Antibody variants against a Serratia phosphoribosyltransferase family protein

The target is a phosphoribosyltransferase family protein from Serratia, possibly just one domain of it: MKLGAFLMPAHPRYRSCLFLNGVEPGDNVYIVDDLISTGGALVGLISAVRKAGAEVSGILCVVEKRNYGGARRVFEATGISVQSLIEVDVSGEHSVVVGVNY

The starting antibody Fv, numbered sequentially along each chain, is: VH: QVQLVQSGAEVKKPGASVKLSCKASGYTSTNYVMHWVRQAPGQSLEWLGWIHPKYGLTQYSQKFQDRVTITRDTSARTSYMELSSLRSGDTAVYFCARNDQFLESLIMYYWGKGTLVTVSS VL: DIQMTQSPDSLAVSLGERATINCKSSQSLPPNDLTRSTLAWYQQKPGQPPKVLIYWASTRASGVPDRFSASGSGTDFTLTISSLQAADVAVYYCHQSLNKRSTFGQGTKVEIK

Predicted complex (target, then binder):
């Protein structure tokens, strides 16, 4: 199993380079990331890994913005359940911890 | 590790409904899919559907979609499967099964021991 | 829904010999898409729940002996037991989950000849 971490911008004005170093056909990849918001970056990453001929066994994010629905989007698009250590709801000017999974 | 504890055997009349439960214990993962699968005596496995308890999302077999309802109680870590309009052909062992947290949600890695439902006139 | 057809329905093989089970899907099960179908094989012994042997078409689950192997793509898939042992007497099911809707094959009973 290969472990990769990809930092995708949470803010729409940033761009980052996505690299699939060391992903080969037949690999089993587990994705670790710091934050999931809308899930678009993770859907894209999963698609890229699959196009390289590898499989994604799961995803761990440190923080999930639960009310943004990204983990649900990833599941609906890819069948992969995102595991999160800390779940927060972001509302206006504040964040409230709504789950801890460690 | 993960244990799936299913409710006890049921005996039902044709036309009744049955509601079975499956409680997950052991690991504290919050994000998984629970499947329901049945097997009539001496017959093949039949997939009934799944629920994602966190999101309340469900998917049902085309054959059973008019009679099966899968629900959950996330606080009790319990999934329920209700089958209505029972007939003798519904006599079977009913299993729950779920994925491992490190594997794709559609792989049935952990299985309950099954619940026998007998439908007799 | 996608139908999964196994052949043969039953198979008798001498101890130590190769057992081969075929599975054919009514539609192609593509290897690369966002809602990838997970082709899997399950083993069921009498009085027990099923146990996953193979997932993602060819990956052995933890603790499964290497005499179990599987291959295939598109519509045609194969499970092979390279040297049948007494513990391998069971019913074997292929399983697909394209678009998150699952179907099992009808099963193949493997016995010692």
């Amino acid at each position: 199993m290969k472990l990769g971490a990809f930092l995708m911008p949470a803010h729409p004005r940033y761009r980052s380079c996505l690299f699939l170093n060391g992903v080969e056909p037949g690999d089993n990849v587990y994705i670790v990331d710091d934050l999931i918001s809308t899930g678009g970056a993770l859907v894209g990453l999963i698609s890229a890994v699959r196009k390289a001929g590898a499989e994604v066994s799961g995803i761990l994010c440190v923080v999930e913005k639960r009310n943004y629905g990204g983990a649900r989007r990833v599941f609906e698009a890819t069948g992969i359940s995102v595991q999160s250590l800390i779940e927060v709801d972001v509302s206006g000017e504040h964040s409230v911890v709504v789950g801890v999974n460690y | 590790q993960v244990q799936l504890v299913q409710s006890g055997a049921e005996v039902k009349k044709p036309g009744a409904s049955v509601k079975l439960s499956c409680k997950a214990s052991g690991y504290t993962s919050t994000n998984y899919v629970m499947h329901w699968v049945r097997q009539a005596p001496g017959q093949s496995l039949e997939w009934l559907g799944w629920i994602h308890p966190k999101y309340g999302l469900t998917q049902y077999s085309q054959k059973f979609q008019d009679r099966v309802t899968i629900t959950r109680d996330t606080s009790a870590r319990t999934s329920y499967m209700e089958l209505s309009s029972l007939r003798s052909g519904d006599t079977a062992v009913y299993f729950c099964a779920r994925n491992d947290q490190f594997l794709e949600s559609l792989i049935m890695y952990y299985w309950g021991k099954g619940t026998l439902v007998t439908v007799s006139s | 829904d996608i139908q999964m057809t196994q052949s043969p329905d039953s198979l008798a093989v001498s101890l130590g010999e190769r057992a081969t089970i075929n599975c054919k899907s009514s539609q192609s099960l593509p290897p690369n898409d966002l809602t990838r179908s997970t082709l899997a094989w399950y083993q069921q012994k009498p009085g027990q729940p099923p146990k996953v042997l193979i997932y993602w078409a060819s990956t052995r689950a933890s603790g499964v002996p290497d005499r179990f192997s599987a291959s295939g793509s598109g519509t045609d898939f194969t499970l092979t037991i390279s040297s049948l042992q007494a513990a391998d007497v069971a019913v074997y099911y292929c399983h697909q989950s394209l678009n998150k809707r699952s179907t099992f094959g009808q099963g193949t009973k493997v016995e010692i000849k």

All structures and binding effects described here are computed predictions, and none has been measured.

The first variant changes heavy Thr30 to Arg and heavy Asn31 to Gly, both in CDR-H1, and scores above the starting design. Arg30 still rests against target Asn101 and adds a salt bridge to target Glu87, although it lies near the like-charged target Arg66. Gly31 gives up the asparagine's contacts with target Ser81 and Val82 but keeps the backbone hydrogen bond to target Gln83, which needs no side chain. The new charge pair plausibly outweighs the losses, and both replacements are carried forward.

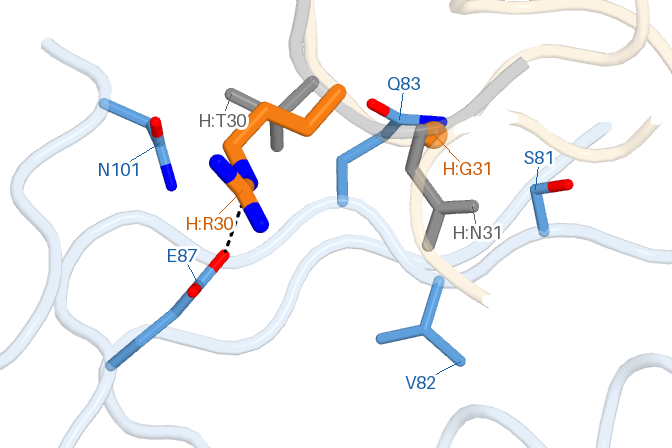
Heavy Thr30 to Arg and Asn31 to Gly near target Ser81, Val82, Gln83, Glu87 and Asn101, with old side chains gray, new ones orange and target residues blue. Here and below, any dashes link polar atoms that lie close in one sampled model; the discussion ignores those that don't recur across predictions.

Changing heavy Ser29 to Asp and light Asp33 to Gly is predicted to be deleterious. Heavy Ser29 hydrogen-bonds to target Gln83, which the aspartate only grazes. Light Asp33, in CDR-L1, makes a salt bridge to target Lys51 and hydrogen bonds to target Ser47 and Arg50, and glycine keeps none of them. Heavy Ser105 also loses its bonds to target Ser81. These polar losses could explain the drop, and the pair is discarded.

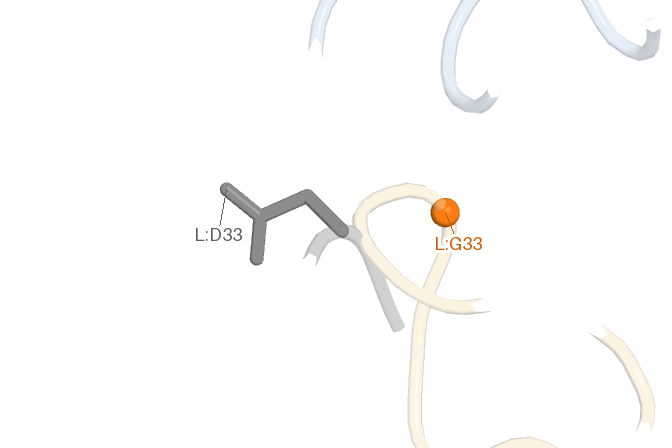
Light Asp33 to Gly, with the old binder laid onto the new pose and no target residue close enough to draw.

A variant with heavy Tyr55 to Arg and heavy Phe102 to Trp ranks far lower than the best design so far. Tyr55, in CDR-H2, lies against target Ala71 and Arg72, and Phe102, in CDR-H3, against target Tyr30. The variant cannot be placed reliably on the target, so its contacts are unknown. Arginine might be repelled by target Arg72, or tryptophan might be too large for its site.

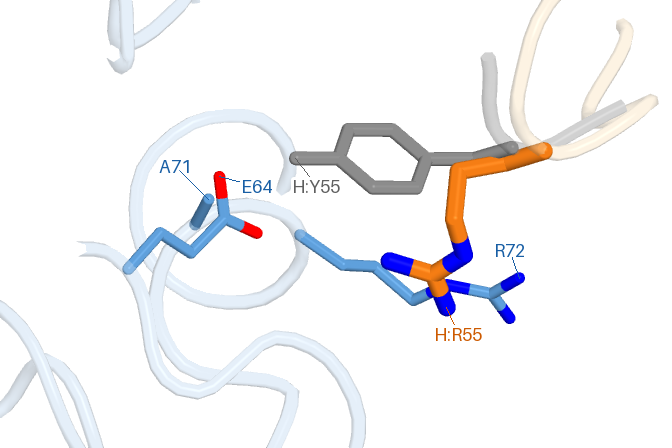
Heavy Tyr55 to Arg, laid onto the earlier design's pose, with target Glu64, Ala71 and Arg72.

Heavy Tyr55 to His, together with heavy Leu106 to Phe, is predicted to be beneficial. The smaller histidine ring stays against target Ala71 and Arg72, though the tyrosine's hydrogen bond to the Arg72 backbone goes. In CDR-H3, Leu106 makes no consistent contact, whereas Phe106 reaches target Phe75 and Gly79 as heavy Ser105 loses touch with Phe75. Adding a ring to the hydrophobic cluster around target Phe75 is the likelier source of the gain, but neither replacement is tested alone. Both are kept.

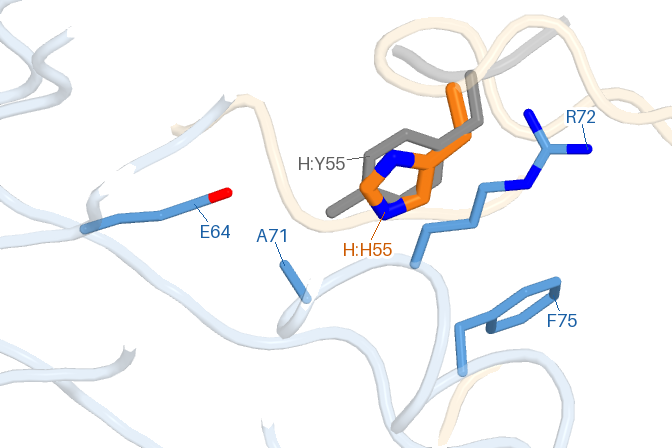
Heavy Tyr55 to His beside target Glu64, Ala71, Arg72 and Phe75.

With heavy His55 to Pro and light Leu34 to Phe, the design scores far below the best so far. No dependable model of the complex emerges. Proline removes the ring that covers target Ala71 and Arg72 and may distort CDR-H2. Phenylalanine may be too bulky where light Leu34 sits against target Ser47 and hydrogen-bonds through its backbone to target Arg50.

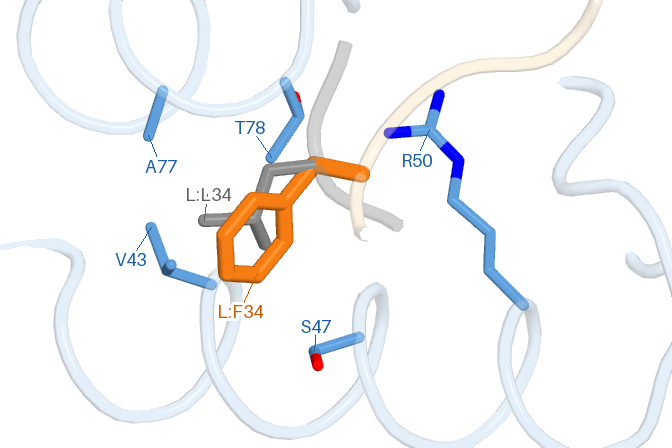
Light Leu34 to Phe with target Val43, Ser47, Arg50, Ala77 and Thr78.

Replacing heavy Leu57 with Tyr and heavy Leu103 with Pro is predicted to be very harmful. Leu57, in CDR-H2, fits against Arg72, Phe75 and Glu76 on a target helix, while heavy Leu103 only brushes target Ser57. The variant's placement is too uncertain to read contacts from. A large ring could disturb the fit at the helix, and proline could reshape CDR-H3.

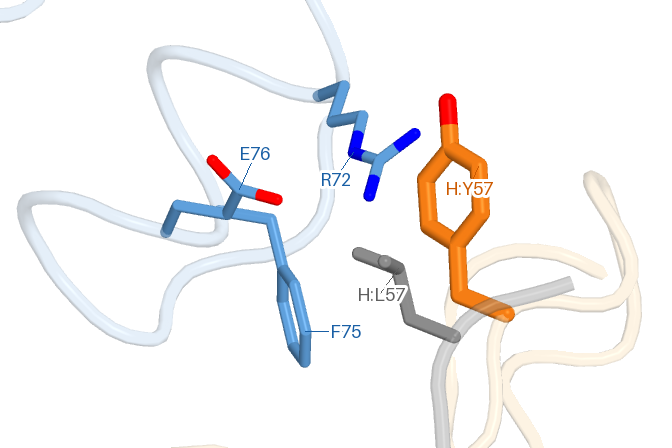
Heavy Leu57 to Tyr against target Arg72, Phe75 and Glu76.

The variant carrying heavy Tyr27 to Thr and heavy Ser29 to Leu ranks higher. Tyr27 has only a glancing contact with target Asn101, and Thr27 has no lasting one. Leu29 trades the serine's hydrogen bond to target Gln83 for packing against both Gln83 and Asn101. Nearby, heavy Thr28 now rests on target Asn101 and bonds to its backbone, and the backbone of heavy Gln101 bonds to target Gln83. CDR-H1 seems to settle more fully onto this surface, and both replacements join the best design so far.

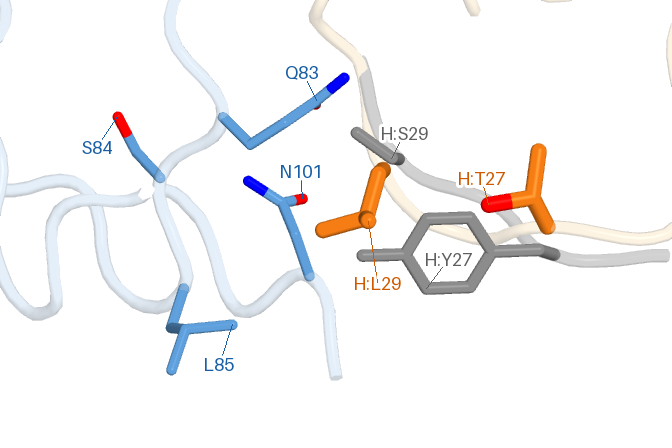
Heavy Tyr27 to Thr and Ser29 to Leu near target Gln83, Ser84, Leu85 and Asn101.

Heavy His52 to Gln with light Lys100 to Asn ranks much lower. Gln52 preserves the histidine's contact with target Phe75 and its hydrogen bond to target Ser81. Light Lys100, in CDR-L3, lies along target Phe75 and Glu76 and bonds to the Glu76 backbone, but the shorter asparagine only skims target Gly79. Heavy Lys54 also exchanges its salt bridge to target Glu87 for hydrogen bonds to target Val82 and Ser84, and two contacts gained with the previous variant disappear. Losing the lysine's reach is the more visible cause, though Gln52 may contribute.

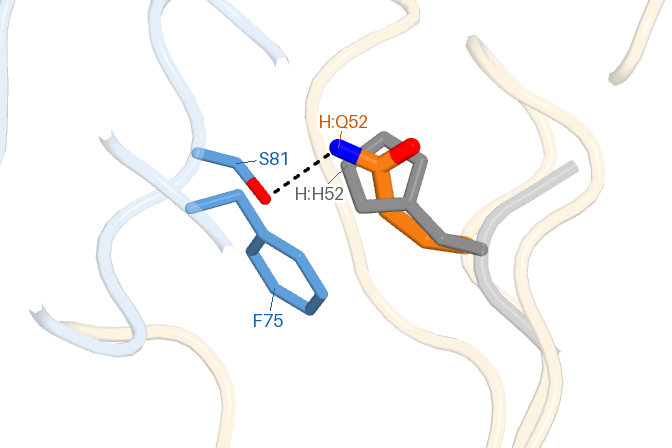
Heavy His52 to Gln with target Phe75 and Ser81.

Changing light Asn32 to Ser and light Leu34 to Ser is predicted to be neutral. Neither serine holds a contact, so the asparagine's faint touch on target Arg50 and Lys51 and the leucine's contacts with target Ser47 and Arg50 are gone. Light Arg36 loses its salt bridge to target Glu55, while light Thr35 picks up a bond to the target Arg50 backbone. This part of CDR-L1 appears to contribute little. The best design so far stands.

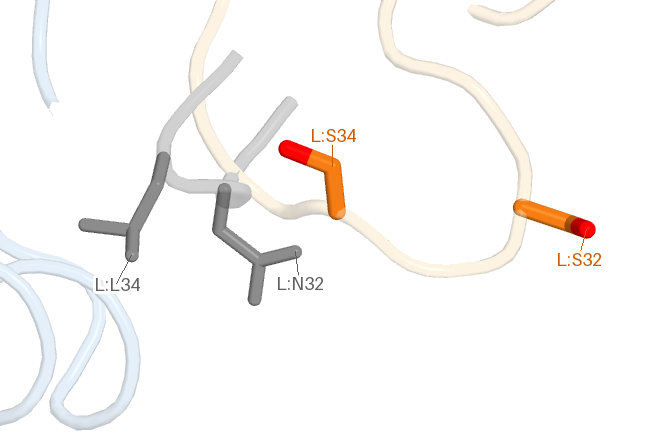
Light Asn32 to Ser and Leu34 to Ser, with the old binder laid onto the new pose and no target residue within drawing range.

Heavy Leu57 to Val plus light Thr59 to Lys scores about level with the best design so far and is not adopted. Valine keeps the contact with target Arg72 but falls short of Phe75 and Glu76, perhaps affordably because other binder residues cover them. Light position 59, in CDR-L2, scarcely reaches target Asn28 with either side chain.

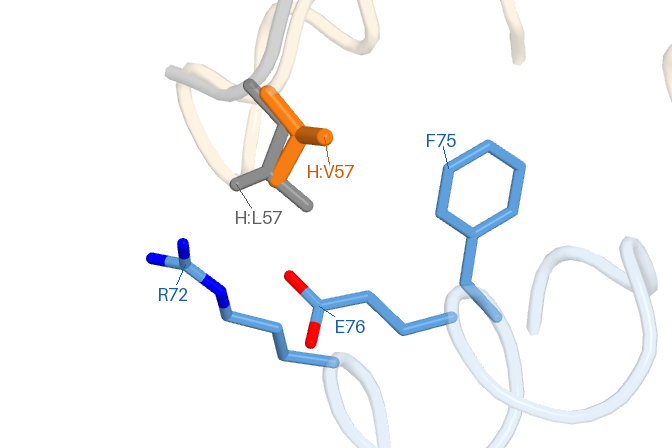
Heavy Leu57 to Val beside target Arg72, Phe75 and Glu76.

The pairing of heavy Gln101 to Asp and light Thr59 to Ser is predicted to be harmless, but brings no gain and is left out. Heavy position 101 bonds to target Gln83 through its backbone, which aspartate does as well as glutamine. Light Ser59 remains at the fringe of target Asn28.

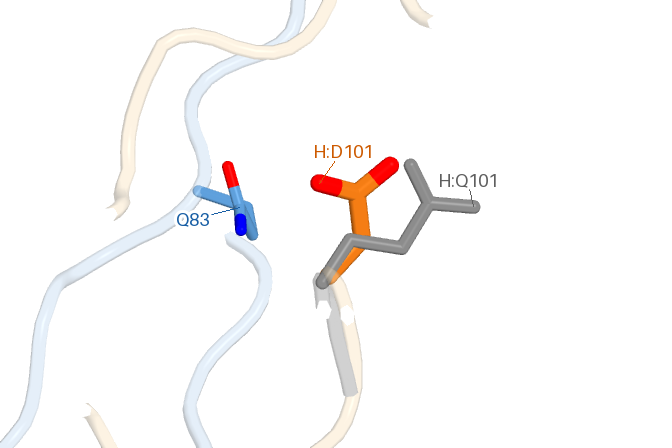
Heavy Gln101 to Asp with target Gln83.

Heavy Thr28 to Leu and light Leu34 to Lys leave the ranking essentially unchanged, and neither is retained. Heavy Leu28 cannot make the threonine's hydrogen bond to the target Asn101 backbone, but it touches both Asn101 and Tyr102, possibly an even trade. Light Lys34 leaves target Ser47 and hardly meets Arg50, again suggesting that the leucine's contacts are dispensable.

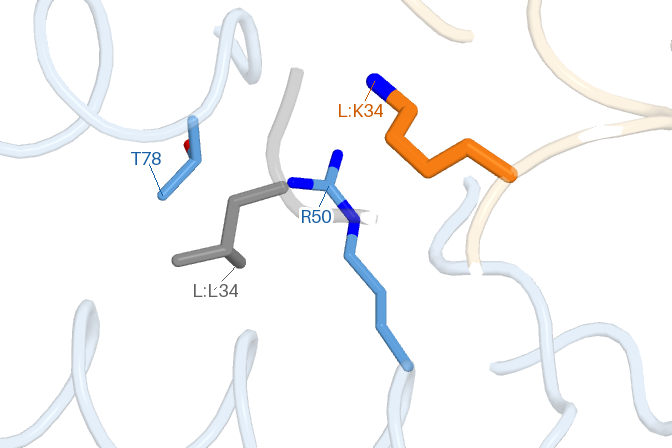
Light Leu34 to Lys near target Arg50 and Thr78, with the old binder laid onto the new pose.

A variant combining heavy Leu29 to Gly and heavy Tyr32 to Glu is predicted to be strongly deleterious. Glycine has no side chain to lay against target Gln83 and Asn101, and heavy Thr28 and Arg30 lose their hold on Asn101 too. Heavy position 32 is marginal either way, near target Ser81 as tyrosine and Gln83 as glutamate. Although heavy Gly31 gains a bond to target Ser81, the pattern suggests that CDR-H1 loosens without the leucine.

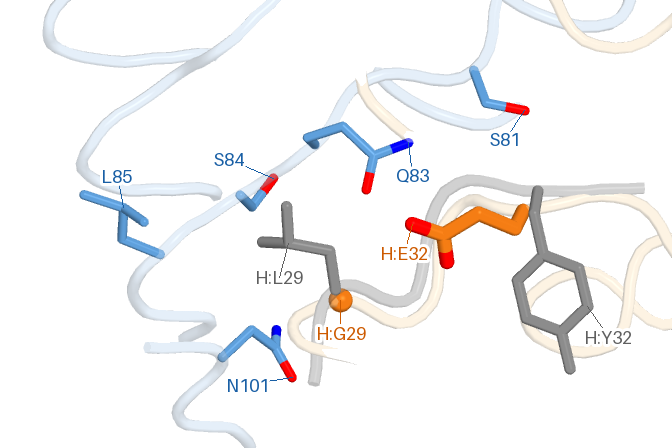
Heavy Leu29 to Gly and Tyr32 to Glu with target Ser81, Gln83, Ser84, Leu85 and Asn101.

With heavy Lys54 to Val and heavy Leu57 to Phe, the design ranks far lower. Lys54, in CDR-H2, bridges the acidic target residues Glu64 and Glu87, and the short, uncharged valine reaches neither. Phe57 touches the same three helix residues as the leucine, while heavy Arg30, light Arg36 and light Trp56 each lose a contact. The missing salt bridges are the likeliest explanation, but both variants with a ring at heavy position 57 fare badly, so bulk may add to it.

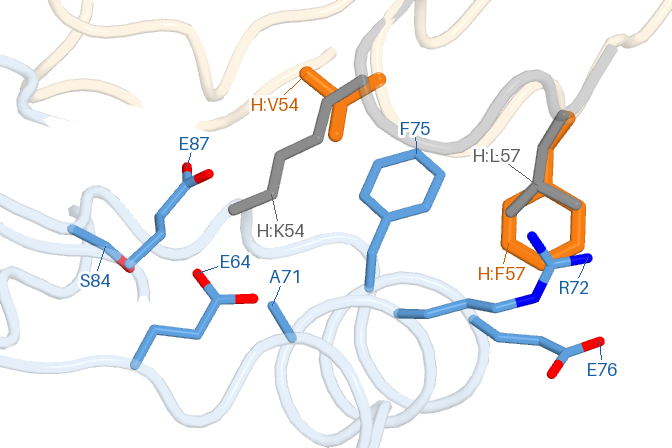
Heavy Lys54 to Val and Leu57 to Phe among target Glu64, Ala71, Arg72, Phe75, Glu76, Ser84 and Glu87.

Heavy Tyr32 to Asn with light Arg36 to Pro scores much the same as the best design so far, which stays in place. Heavy Asn32 is as peripheral to target Ser81 as the tyrosine. Light Pro36 gives up a salt bridge to target Glu55, but also withdraws a positive charge from beside target Arg50, and the two effects may cancel.

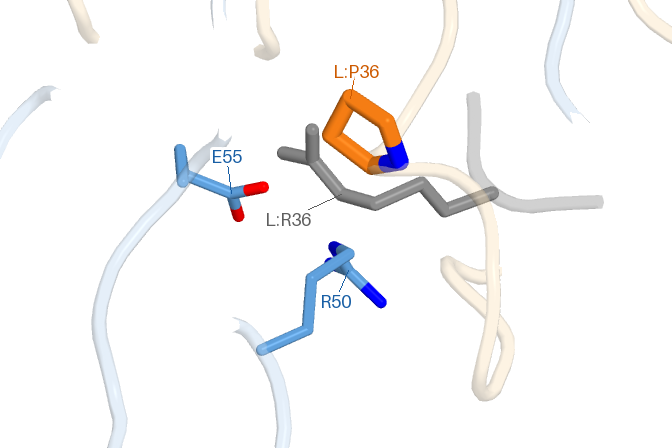
Light Arg36 to Pro with target Arg50 and Glu55.

Changing heavy His55 to Asp and heavy Leu103 to Thr is predicted to be decidedly harmful. Asp55 forms a salt bridge with target Arg72 but no longer covers Ala71, and heavy Thr103, like the leucine, only grazes target Ser57. Elsewhere, heavy Lys54 loses target Glu87 while gaining a bond to the Val82 backbone, and the backbone bonds from heavy Gln101 to target Gln83 and from heavy Glu104 to target Ser57 break. Heavy position 55 may need a ring more than a complementary charge, or Leu103 may support the shape of CDR-H3.

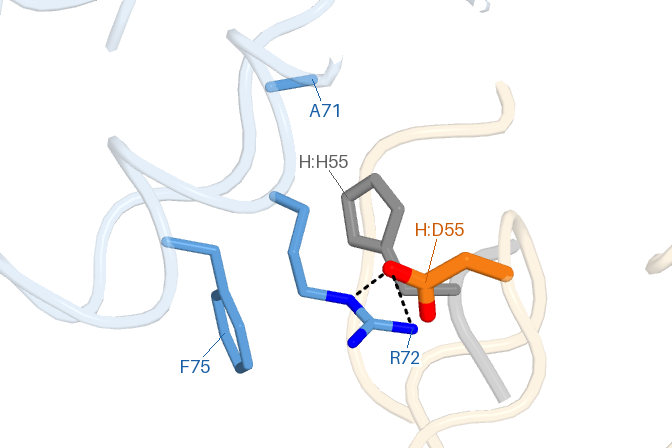
Heavy His55 to Asp with target Ala71, Arg72 and Phe75.

The best design overall comes from the seventh variant. It carries heavy Tyr27 to Thr, Ser29 to Leu, Thr30 to Arg, Asn31 to Gly, Tyr55 to His and Leu106 to Phe, with the light chain unchanged. It ranks far above the start, and its interface is predicted with confidence.

Its sequence is: VH: QVQLVQSGAEVKKPGASVKLSCKASGTTLRGYVMHWVRQAPGQSLEWLGWIHPKHGLTQYSQKFQDRVTITRDTSARTSYMELSSLRSGDTAVYFCARNDQFLESFIMYYWGKGTLVTVSS VL: DIQMTQSPDSLAVSLGERATINCKSSQSLPPNDLTRSTLAWYQQKPGQPPKVLIYWASTRASGVPDRFSASGSGTDFTLTISSLQAADVAVYYCHQSLNKRSTFGQGTKVEIK

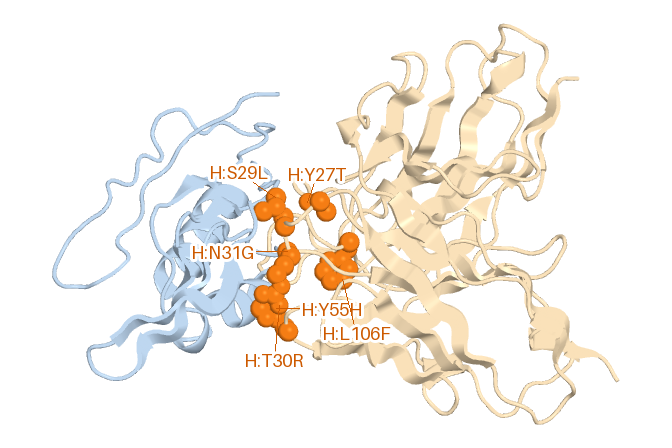
The final complex, with the target pale blue, the binder pale orange and side chains that differ from the start as orange spheres.

The predictions favor a binder that surrounds target Phe75 with rings and nonpolar surface, here from heavy Val33, Trp50, His52, Leu57 and Phe106 and the long side chain of light Lys100. They favor positive charges at heavy 54 and 30 facing the acidic patch of target Glu64 and Glu87; every variant seen to lose the bridge from Lys54 to Glu87 ranks far lower. They also favor leucine at heavy 29 against target Gln83 and Asn101, a ring at heavy 55 over target Ala71 and Arg72, and a modest aliphatic side chain at heavy 57. Heavy Phe102 on target Tyr30, heavy Ser105 at target Gly79 and Ser81, and light Trp56 around target Glu55 to Ser57 complete the modelled interface.

Light 32, 36 and 59 and the side chains of heavy 28 and 101 appear tolerant, and light 34 accepts serine or lysine. The predictions argue against charge or proline at heavy 55, aromatics at heavy 57, glycine or aspartate at heavy 29, shortening heavy Lys54 or light Lys100, and replacing heavy Leu103. Since every replacement comes paired with another, each of these preferences remains an inference.